The target was a BFN domain-containing protein from Bacteroidota, possibly a single domain of the full protein. Its binding site spanned a helix, the strands beside it and the neighbouring loops.

Target sequence: MQVELEILGLSNSQAQTGSFALILGEVNGKRRLPIIIGMFEAQAIAIEIEKIRPNRPMTHDLFRSLAEAFDISVQKVIISDLREGVFYAQLICERDGQMEVIDARPSDAIAIAIRFDAPIFAEESVMDEAGIVIHDESEESMEEVAAGQRSESFEEQLKHTPTDQLQKMLEEALEKEDYERAAKIRDELNRRN

The starting design was a 63-residue helical minibinder: SLLAILAYIRATAGKMSPEEFDRKIREALKYLVDNPDEPDDEEWEEAFRMILRLRAMLRRRAQ

The two are predicted to dock like this:
Amino acid sequence: MQVELEILGLSNSQAQTGSFALILGEVNGKRRLPIIIGMFEAQAIAIEIEKIRPNRPMTHDLFRSLAEAFDISVQKVIISDLREGVFYAQLICERDGQMEVIDARPSDAIAIAIRFDAPIFAEESVMDEAGIVIHDESEESMEEVAAGQRSESFEEQLKHTPTDQLQKMLEEALEKEDYERAAKIRDELNRRN
Amino acid sequence: SLLAILAYIRATAGKMSPEEFDRKIREALKYLVDNPDEPDDEEWEEAFRMILRLRAMLRRRAQ
């Protein structure tokens, strides 16, 4: 069972240099799906959603032109699976009545699909595993959720964080009333005693 | 520099209409995209991050 999504926006991510959070939301629901993506894919998505026409075609514009030159259309993208923290997507393409399913990273698939005005879907199982409902839709809240959907757990990341930084993170989590996050930070601080 | 222009846009955002702020954000992004060789890679990324922050600021004003 598949759910239709829309792009809510892009936000910064502090997970690593060159990474960004793509925020997807259910068209007919309240769940959000944040996905960490790279800088070039974020740029490609940004120029299209902002309705910017670059002076020269960028990579995903070139994909659109190549597909159109051979009468290939993109019908939809499906975020089809989440395995060990990695999201998988399928581009559903058509030419002369023939349908093809192409494996892709969600970032590339979405950048291509929006250039065809194609709808975005996710399997219900992906939304069940990675979808969230957020009361605070701030950039920081969505960035934190997207970072937590990596293969390395938040708890594992805490083990590599200096104690003084953990104490600052604990104070920040308590200020935001994020008690689940605060509990995890507190557990790691306790292990160090 | 583009970073200086973006900082100015951020500092003056409260004096702009939402429509003017939106236009300034889109113009900055287009400039960044069309001039990939002017900033170095680190400046390019920082400018892009600032553009995203400005968009988030405008989105919050609409809520």

All structures and outcomes here were computed rather than measured, and real binding may differ.

At the start, the binder's second helix lay against the target from Ala46 to Asn55. Its third helix covered target Leu10, Asn12 and Phe20, along with the helical face around Met39 and Gln43.

## Candidate 1: R49N, L52Y, R53Y

Within the binder, the R49N, L52Y and R53Y substitutions sharply decreased predicted affinity. All lay in helix 3. Binder Arg49 had packed against target Asn12 and Phe20 and hydrogen-bonded to Asn12, Ser13 and Ser19; the shorter asparagine kept only a backbone bond to Asn12. Binder Tyr52 added contacts with target Ala46 and Glu50, while position 53 stayed peripheral. Losing the arginine's network was a plausible cause, and the starting design remained the incumbent.

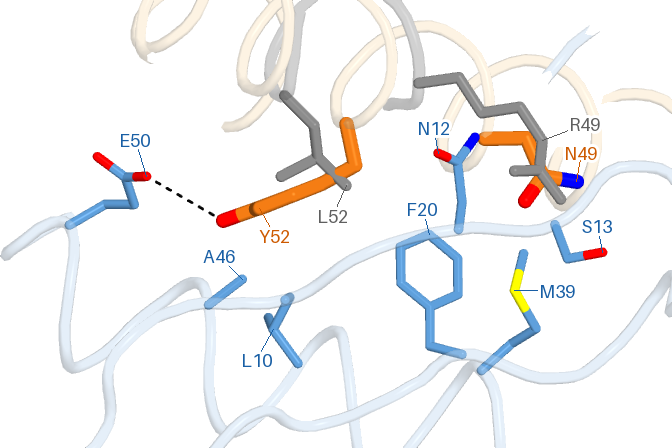
R49N and L52Y, with old side chains in gray, new ones in orange, and target residues including Asn12, Phe20 and Glu50 in blue. Here and below, any dashes link polar atoms that lie close in one sampled model; some don't hold up in repeat predictions, and the text doesn't count them.

## Candidate 2: V33I, L58H

Computationally, the binder carrying V33I and L58H bound favorably compared with the incumbent. In helix 2, isoleucine kept valine's contacts with target Ile47 and Pro54 and, one carbon larger, also reached Gln43. Binder position 58 had no lasting contact either way, so fuller packing at 33 was the likelier explanation. Both substitutions were carried forward.

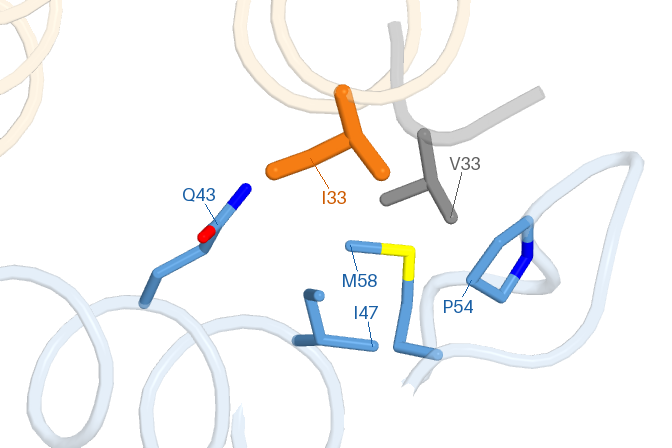
V33I beside target Gln43, Ile47, Pro54 and Met58.

## Candidate 3: R26V, E45D

The R26V and E45D variant showed poorer predicted binding. Valine in helix 2 rested on target Ile52, as arginine had. In helix 3, the shorter aspartate touched target Thr17 but gave up glutamate's packing against Met39 and its hydrogen bond to the Gly18 backbone, suggesting that reach mattered. Binder Lys30 also lost its bond to target Asn55. The incumbent stayed.

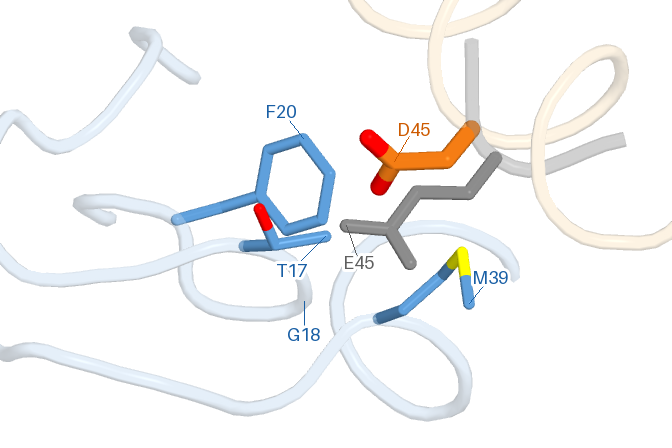
E45D near target Thr17, Gly18 and Met39.

## Candidate 4: K30Y, F48N

Once K30Y and F48N were introduced, the modelled interaction weakened greatly. Binder Phe48 had nestled among target Phe20, Ala42, Gln43 and Ala46, while binder Lys30 held the target loop at Ile52, Arg53 and Asn55. Now the binder docked differently, with its Tyr30 against target Ile102 and its Asn48 grazing target Leu62 and Ser65. Removing anchors from two helices at once probably undid the original arrangement. Neither substitution was kept.

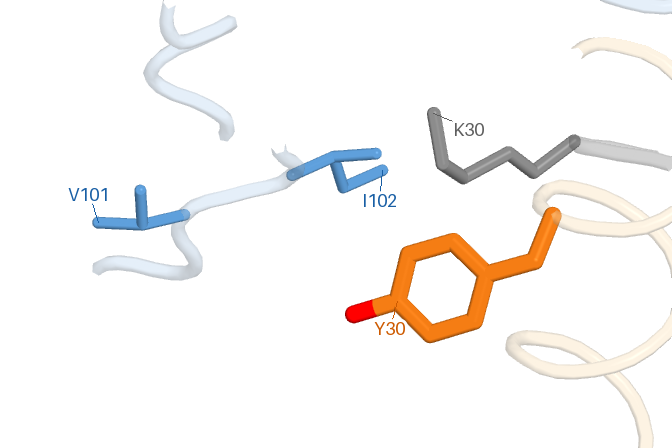
K30Y near target Val101 and Ile102, with the old binder laid onto the new pose.

## Candidate 5: I9V, R26K, W44Q

With I9V, R26K and W44Q in place, the target was predicted to be engaged better than by the incumbent. Position 9 in helix 1 made no stable target contact, and lysine preserved arginine's contact with target Ile52. Binder Trp44 had lain against target Met39 and Gln43, whereas glutamine only brushed Gln43.

Elsewhere, binder Ile33 traded target Pro54 for Met58, and binder Glu45 and Phe48 picked up target Thr17 and Met39, respectively. Removing the bulky tryptophan may have let its neighbours settle, though no substitution was tested alone. All three entered the incumbent.

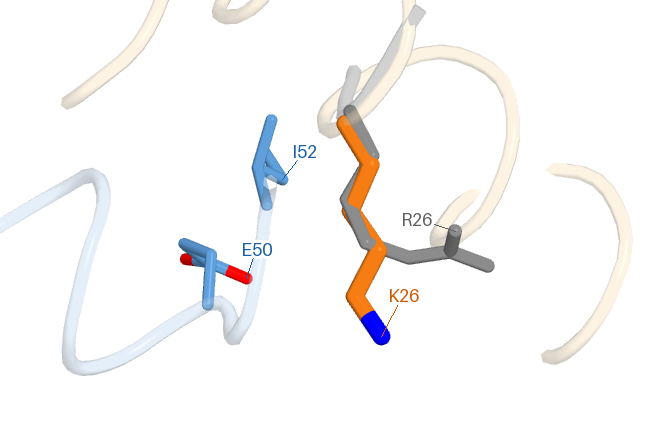
R26K beside target Glu50 and Ile52.

## Candidate 6: L29V, K30Y, D34E

The L29V, K30Y and D34E substitutions greatly decreased the binder's expected affinity. In helix 2, Leu29 had spanned target Ala46, Glu50 and Ile52, but valine reached only Ile52. Tyrosine lost lysine's hydrogen bond to the target Arg53 backbone, while glutamate retained aspartate's bonds to target Asn55. Binder Lys26 also slipped off target Ile52. Thinner packing and a looser hold on the loop probably outweighed the contacts gained, and the incumbent stood.

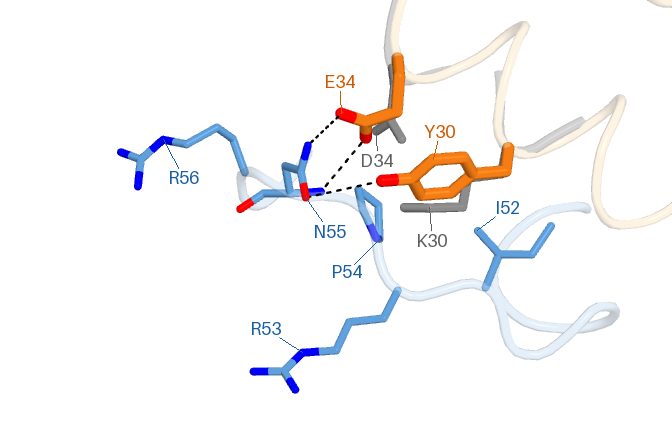
K30Y and D34E along the target stretch from Ile52 to Arg56.

## Candidate 7: P39F, R61M

In the computation, the binder carrying P39F and R61M bound more favorably than the incumbent. Neither loop position 39 nor helix 3 position 61 touched the target consistently, before or after. Target Met39 exchanged binder Phe48 for binder Gln44, and binder Arg60 left target Glu139. These small shifts did not explain the gain. Both substitutions were adopted.

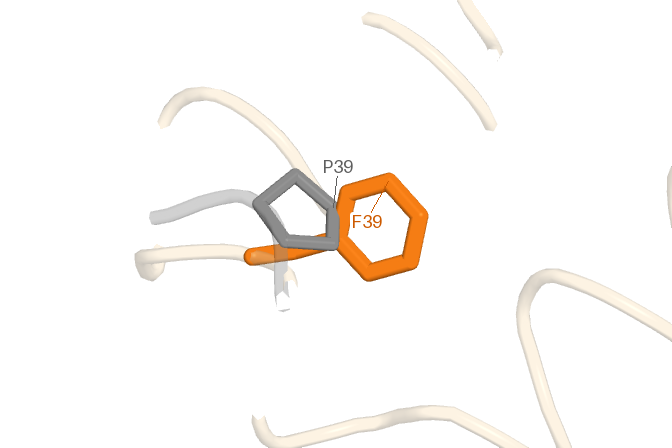
P39F, with no target residue near enough to be drawn.

## Candidate 8: T12N, D41L, R53D

The T12N, D41L and R53D variant showed essentially unchanged predicted binding. Binder position 12, in helix 1, stayed out of the interface. In helix 3, Leu41 found new packing against target Phe40, and Asp53 hydrogen-bonded to target Asn12, which arginine had only skimmed. The added contacts brought no clear net benefit, so the incumbent was retained.

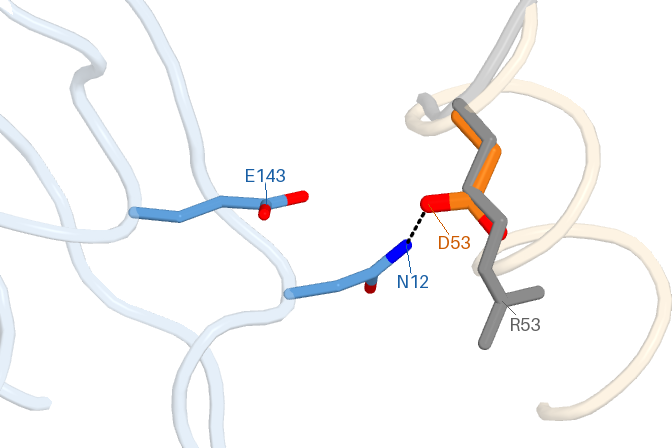
R53D with target Asn12 and Glu143.

## Candidate 9: D40T, D41L

Once D40T and D41L were introduced, the modelled interaction persisted much as before. Neither aspartate, where the binder's loop entered helix 3, had held on to the target. Threonine did not either, and leucine merely grazed target Met39. Both negative charges appeared dispensable, but the incumbent stayed.

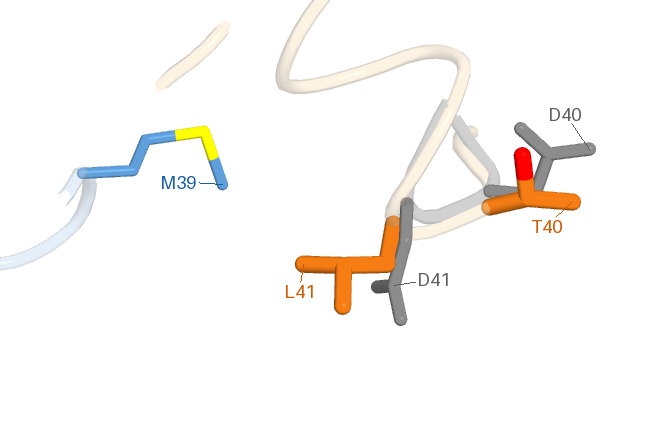
D41L and D40T with target Met39.

## Candidate 10: D41L, R53D

With D41L and R53D in place, the target was predicted to be engaged about as well as by the incumbent. Binder Leu41 again gained target Phe40, binder Asp53 again bonded to target Asn12, and binder Lys26 added target Glu50. This was candidate 8 without T12N, suggesting that T12N had not been masking a gain. Nothing was carried forward.

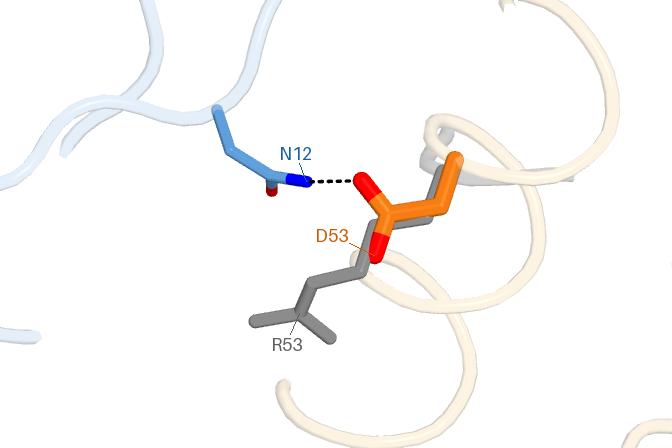
R53D beside target Asn12.

## Candidate 11: P36A, R53D

Within the binder, P36A and R53D did not appreciably alter predicted affinity. Loop position 36 had no regular target partner as proline or alanine. Aspartate once more turned a glancing contact with target Asn12 into a hydrogen bond, and binder Gln44 and Arg49 gained bonds to target Gln43 and Ser13, respectively. Such bonds may only repay the cost of displacing water. The incumbent remained.

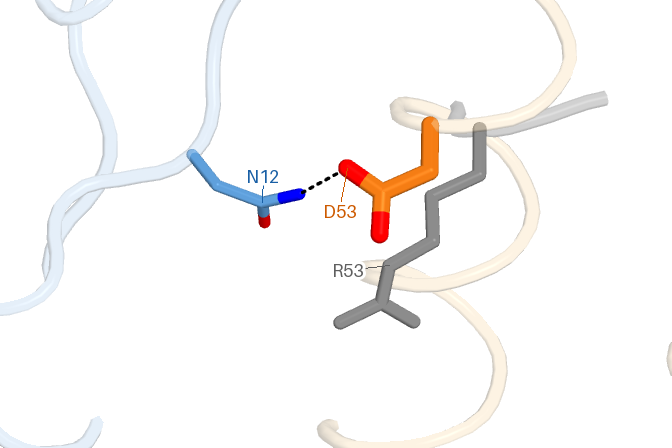
R53D and the target's Asn12.

## Candidate 12: K26N, F48N

Computationally, the binder carrying K26N and F48N bound far less favorably than the incumbent. Binder Asn26 kept target Ile52 and added Glu50. Binder Asn48 still met target Phe20 and hydrogen-bonded to Gln43, but lost the ring's contacts with Ala42 and Ala46. Binder Leu29 also left target Ala46.

Both candidates containing F48N fared badly, suggesting that a small polar amide suited this largely nonpolar patch poorly, although it was never tested alone. The pair was discarded.

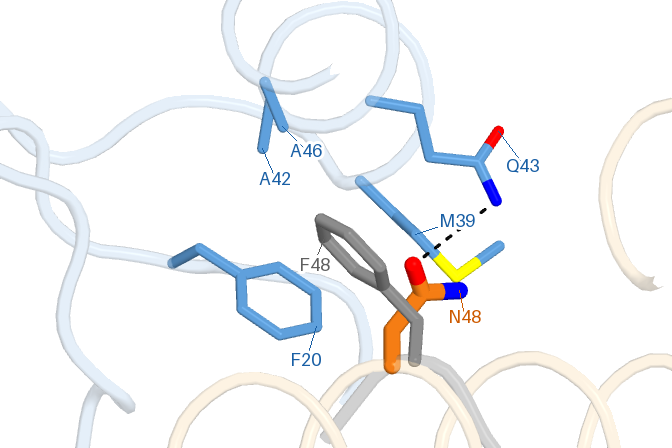
F48N among target Phe20, Met39, Ala42, Gln43 and Ala46.

## Candidate 13: K26L, D34Y

The K26L and D34Y variant showed much poorer predicted binding. Binder position 26 shifted from target Ile52 to Glu50. Binder Asp34 had hydrogen-bonded to both the side chain and backbone of target Asn55; tyrosine instead leaned on Ile52 and Pro54. One helical turn away, binder Lys30 lost its bonds to target Arg53 and Asn55. Aromatic packing apparently could not replace this polar network, and the incumbent held.

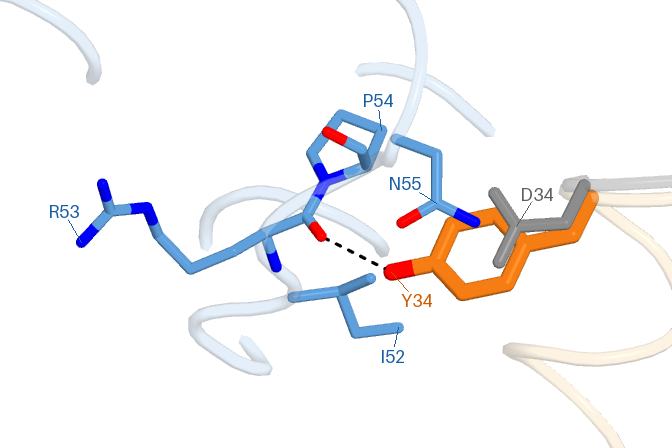
D34Y with target Ile52, Arg53, Pro54 and Asn55.

## Candidate 14: R49E, L52G

Once R49E and L52G were introduced, the computed interaction weakened. Glutamate kept arginine's packing against target Asn12 and Phe20 and its backbone bond to Asn12. It gained a bond to target Gly18 but lost those to Gln16, Ser19 and the Asn12 side chain. Glycine, lacking a side chain, gave up leucine's cover of target Leu10 and Phe20 and may also have loosened helix 3. Either substitution could have been responsible, and neither was kept.

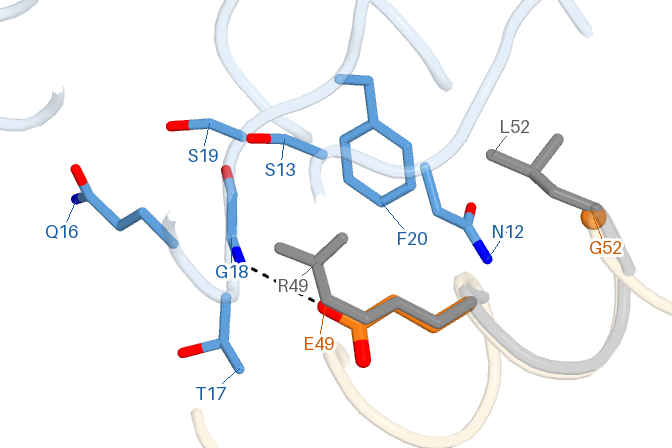
R49E and L52G with target residues including Asn12, Gln16, Gly18, Ser19 and Phe20.

## Candidate 15: A4E, Y8W, A62M

With A4E, Y8W and A62M in place, predicted engagement of the target roughly matched the incumbent's. These positions, in helix 1 and at the end of helix 3, formed no persistent target contacts before or after. Binder Arg49 gained a bond to the target Ser13 backbone without evident benefit, and the incumbent was unchanged.

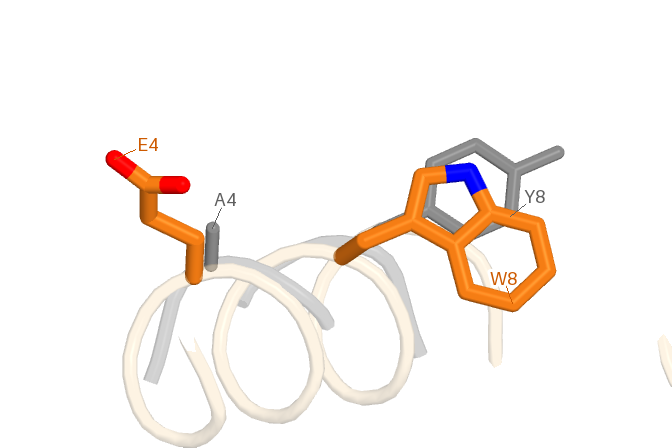
A4E and Y8W, with no target residue close enough to appear.

## What the target wants from a binder

The best design was candidate 7, which carried I9V, R26K, V33I, P39F, W44Q, L58H and R61M. Its interface was modelled with confidence, and it was predicted to bind far better than the starting design.

Final sequence: SLLAILAYVRATAGKMSPEEFDRKIKEALKYLIDNPDEFDDEEQEEAFRMILRLRAMHRRMAQ

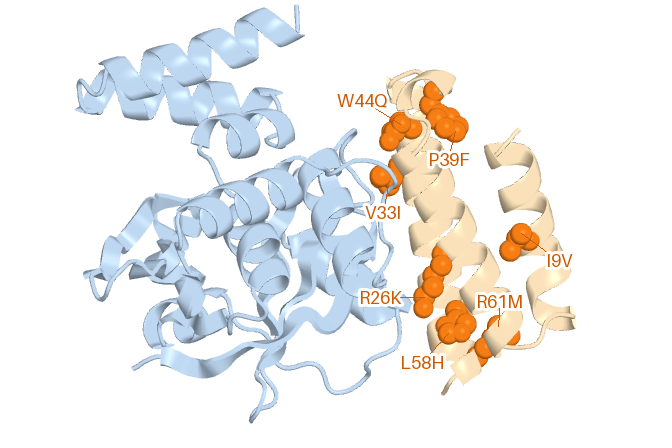
The final complex, with the target in pale blue, the binder in pale orange and side chains that differ from the start as orange spheres.

On binder helix 3, the predictions favored an aromatic ring at 48 and leucine at 52 to cover target Leu10, Phe20, Ala42 and Ala46. Beside them, long polar side chains, the binder's Glu45 and Arg49, reached the target backbone between Asn12 and Ser19. Binder Arg55 and Arg59 formed salt bridges with target Glu50 and Glu139, respectively, though neither was varied.

On binder helix 2, the predictions favored sizeable aliphatic residues at 29 and 33, with Lys30 and Asp34 hydrogen-bonding to the target loop around Asn55. Lysine at 26 and glutamine at 44 belonged to the best combination, but their separate effects were unknown.

The predictions disfavored designs with shorter side chains at binder positions 29, 45 or 49, asparagine at 48, tyrosine at 30 or 34, or glycine or tyrosine at 52, all judged alongside other substitutions. Extra contacts from positions 41 and 53 made little difference to predicted binding.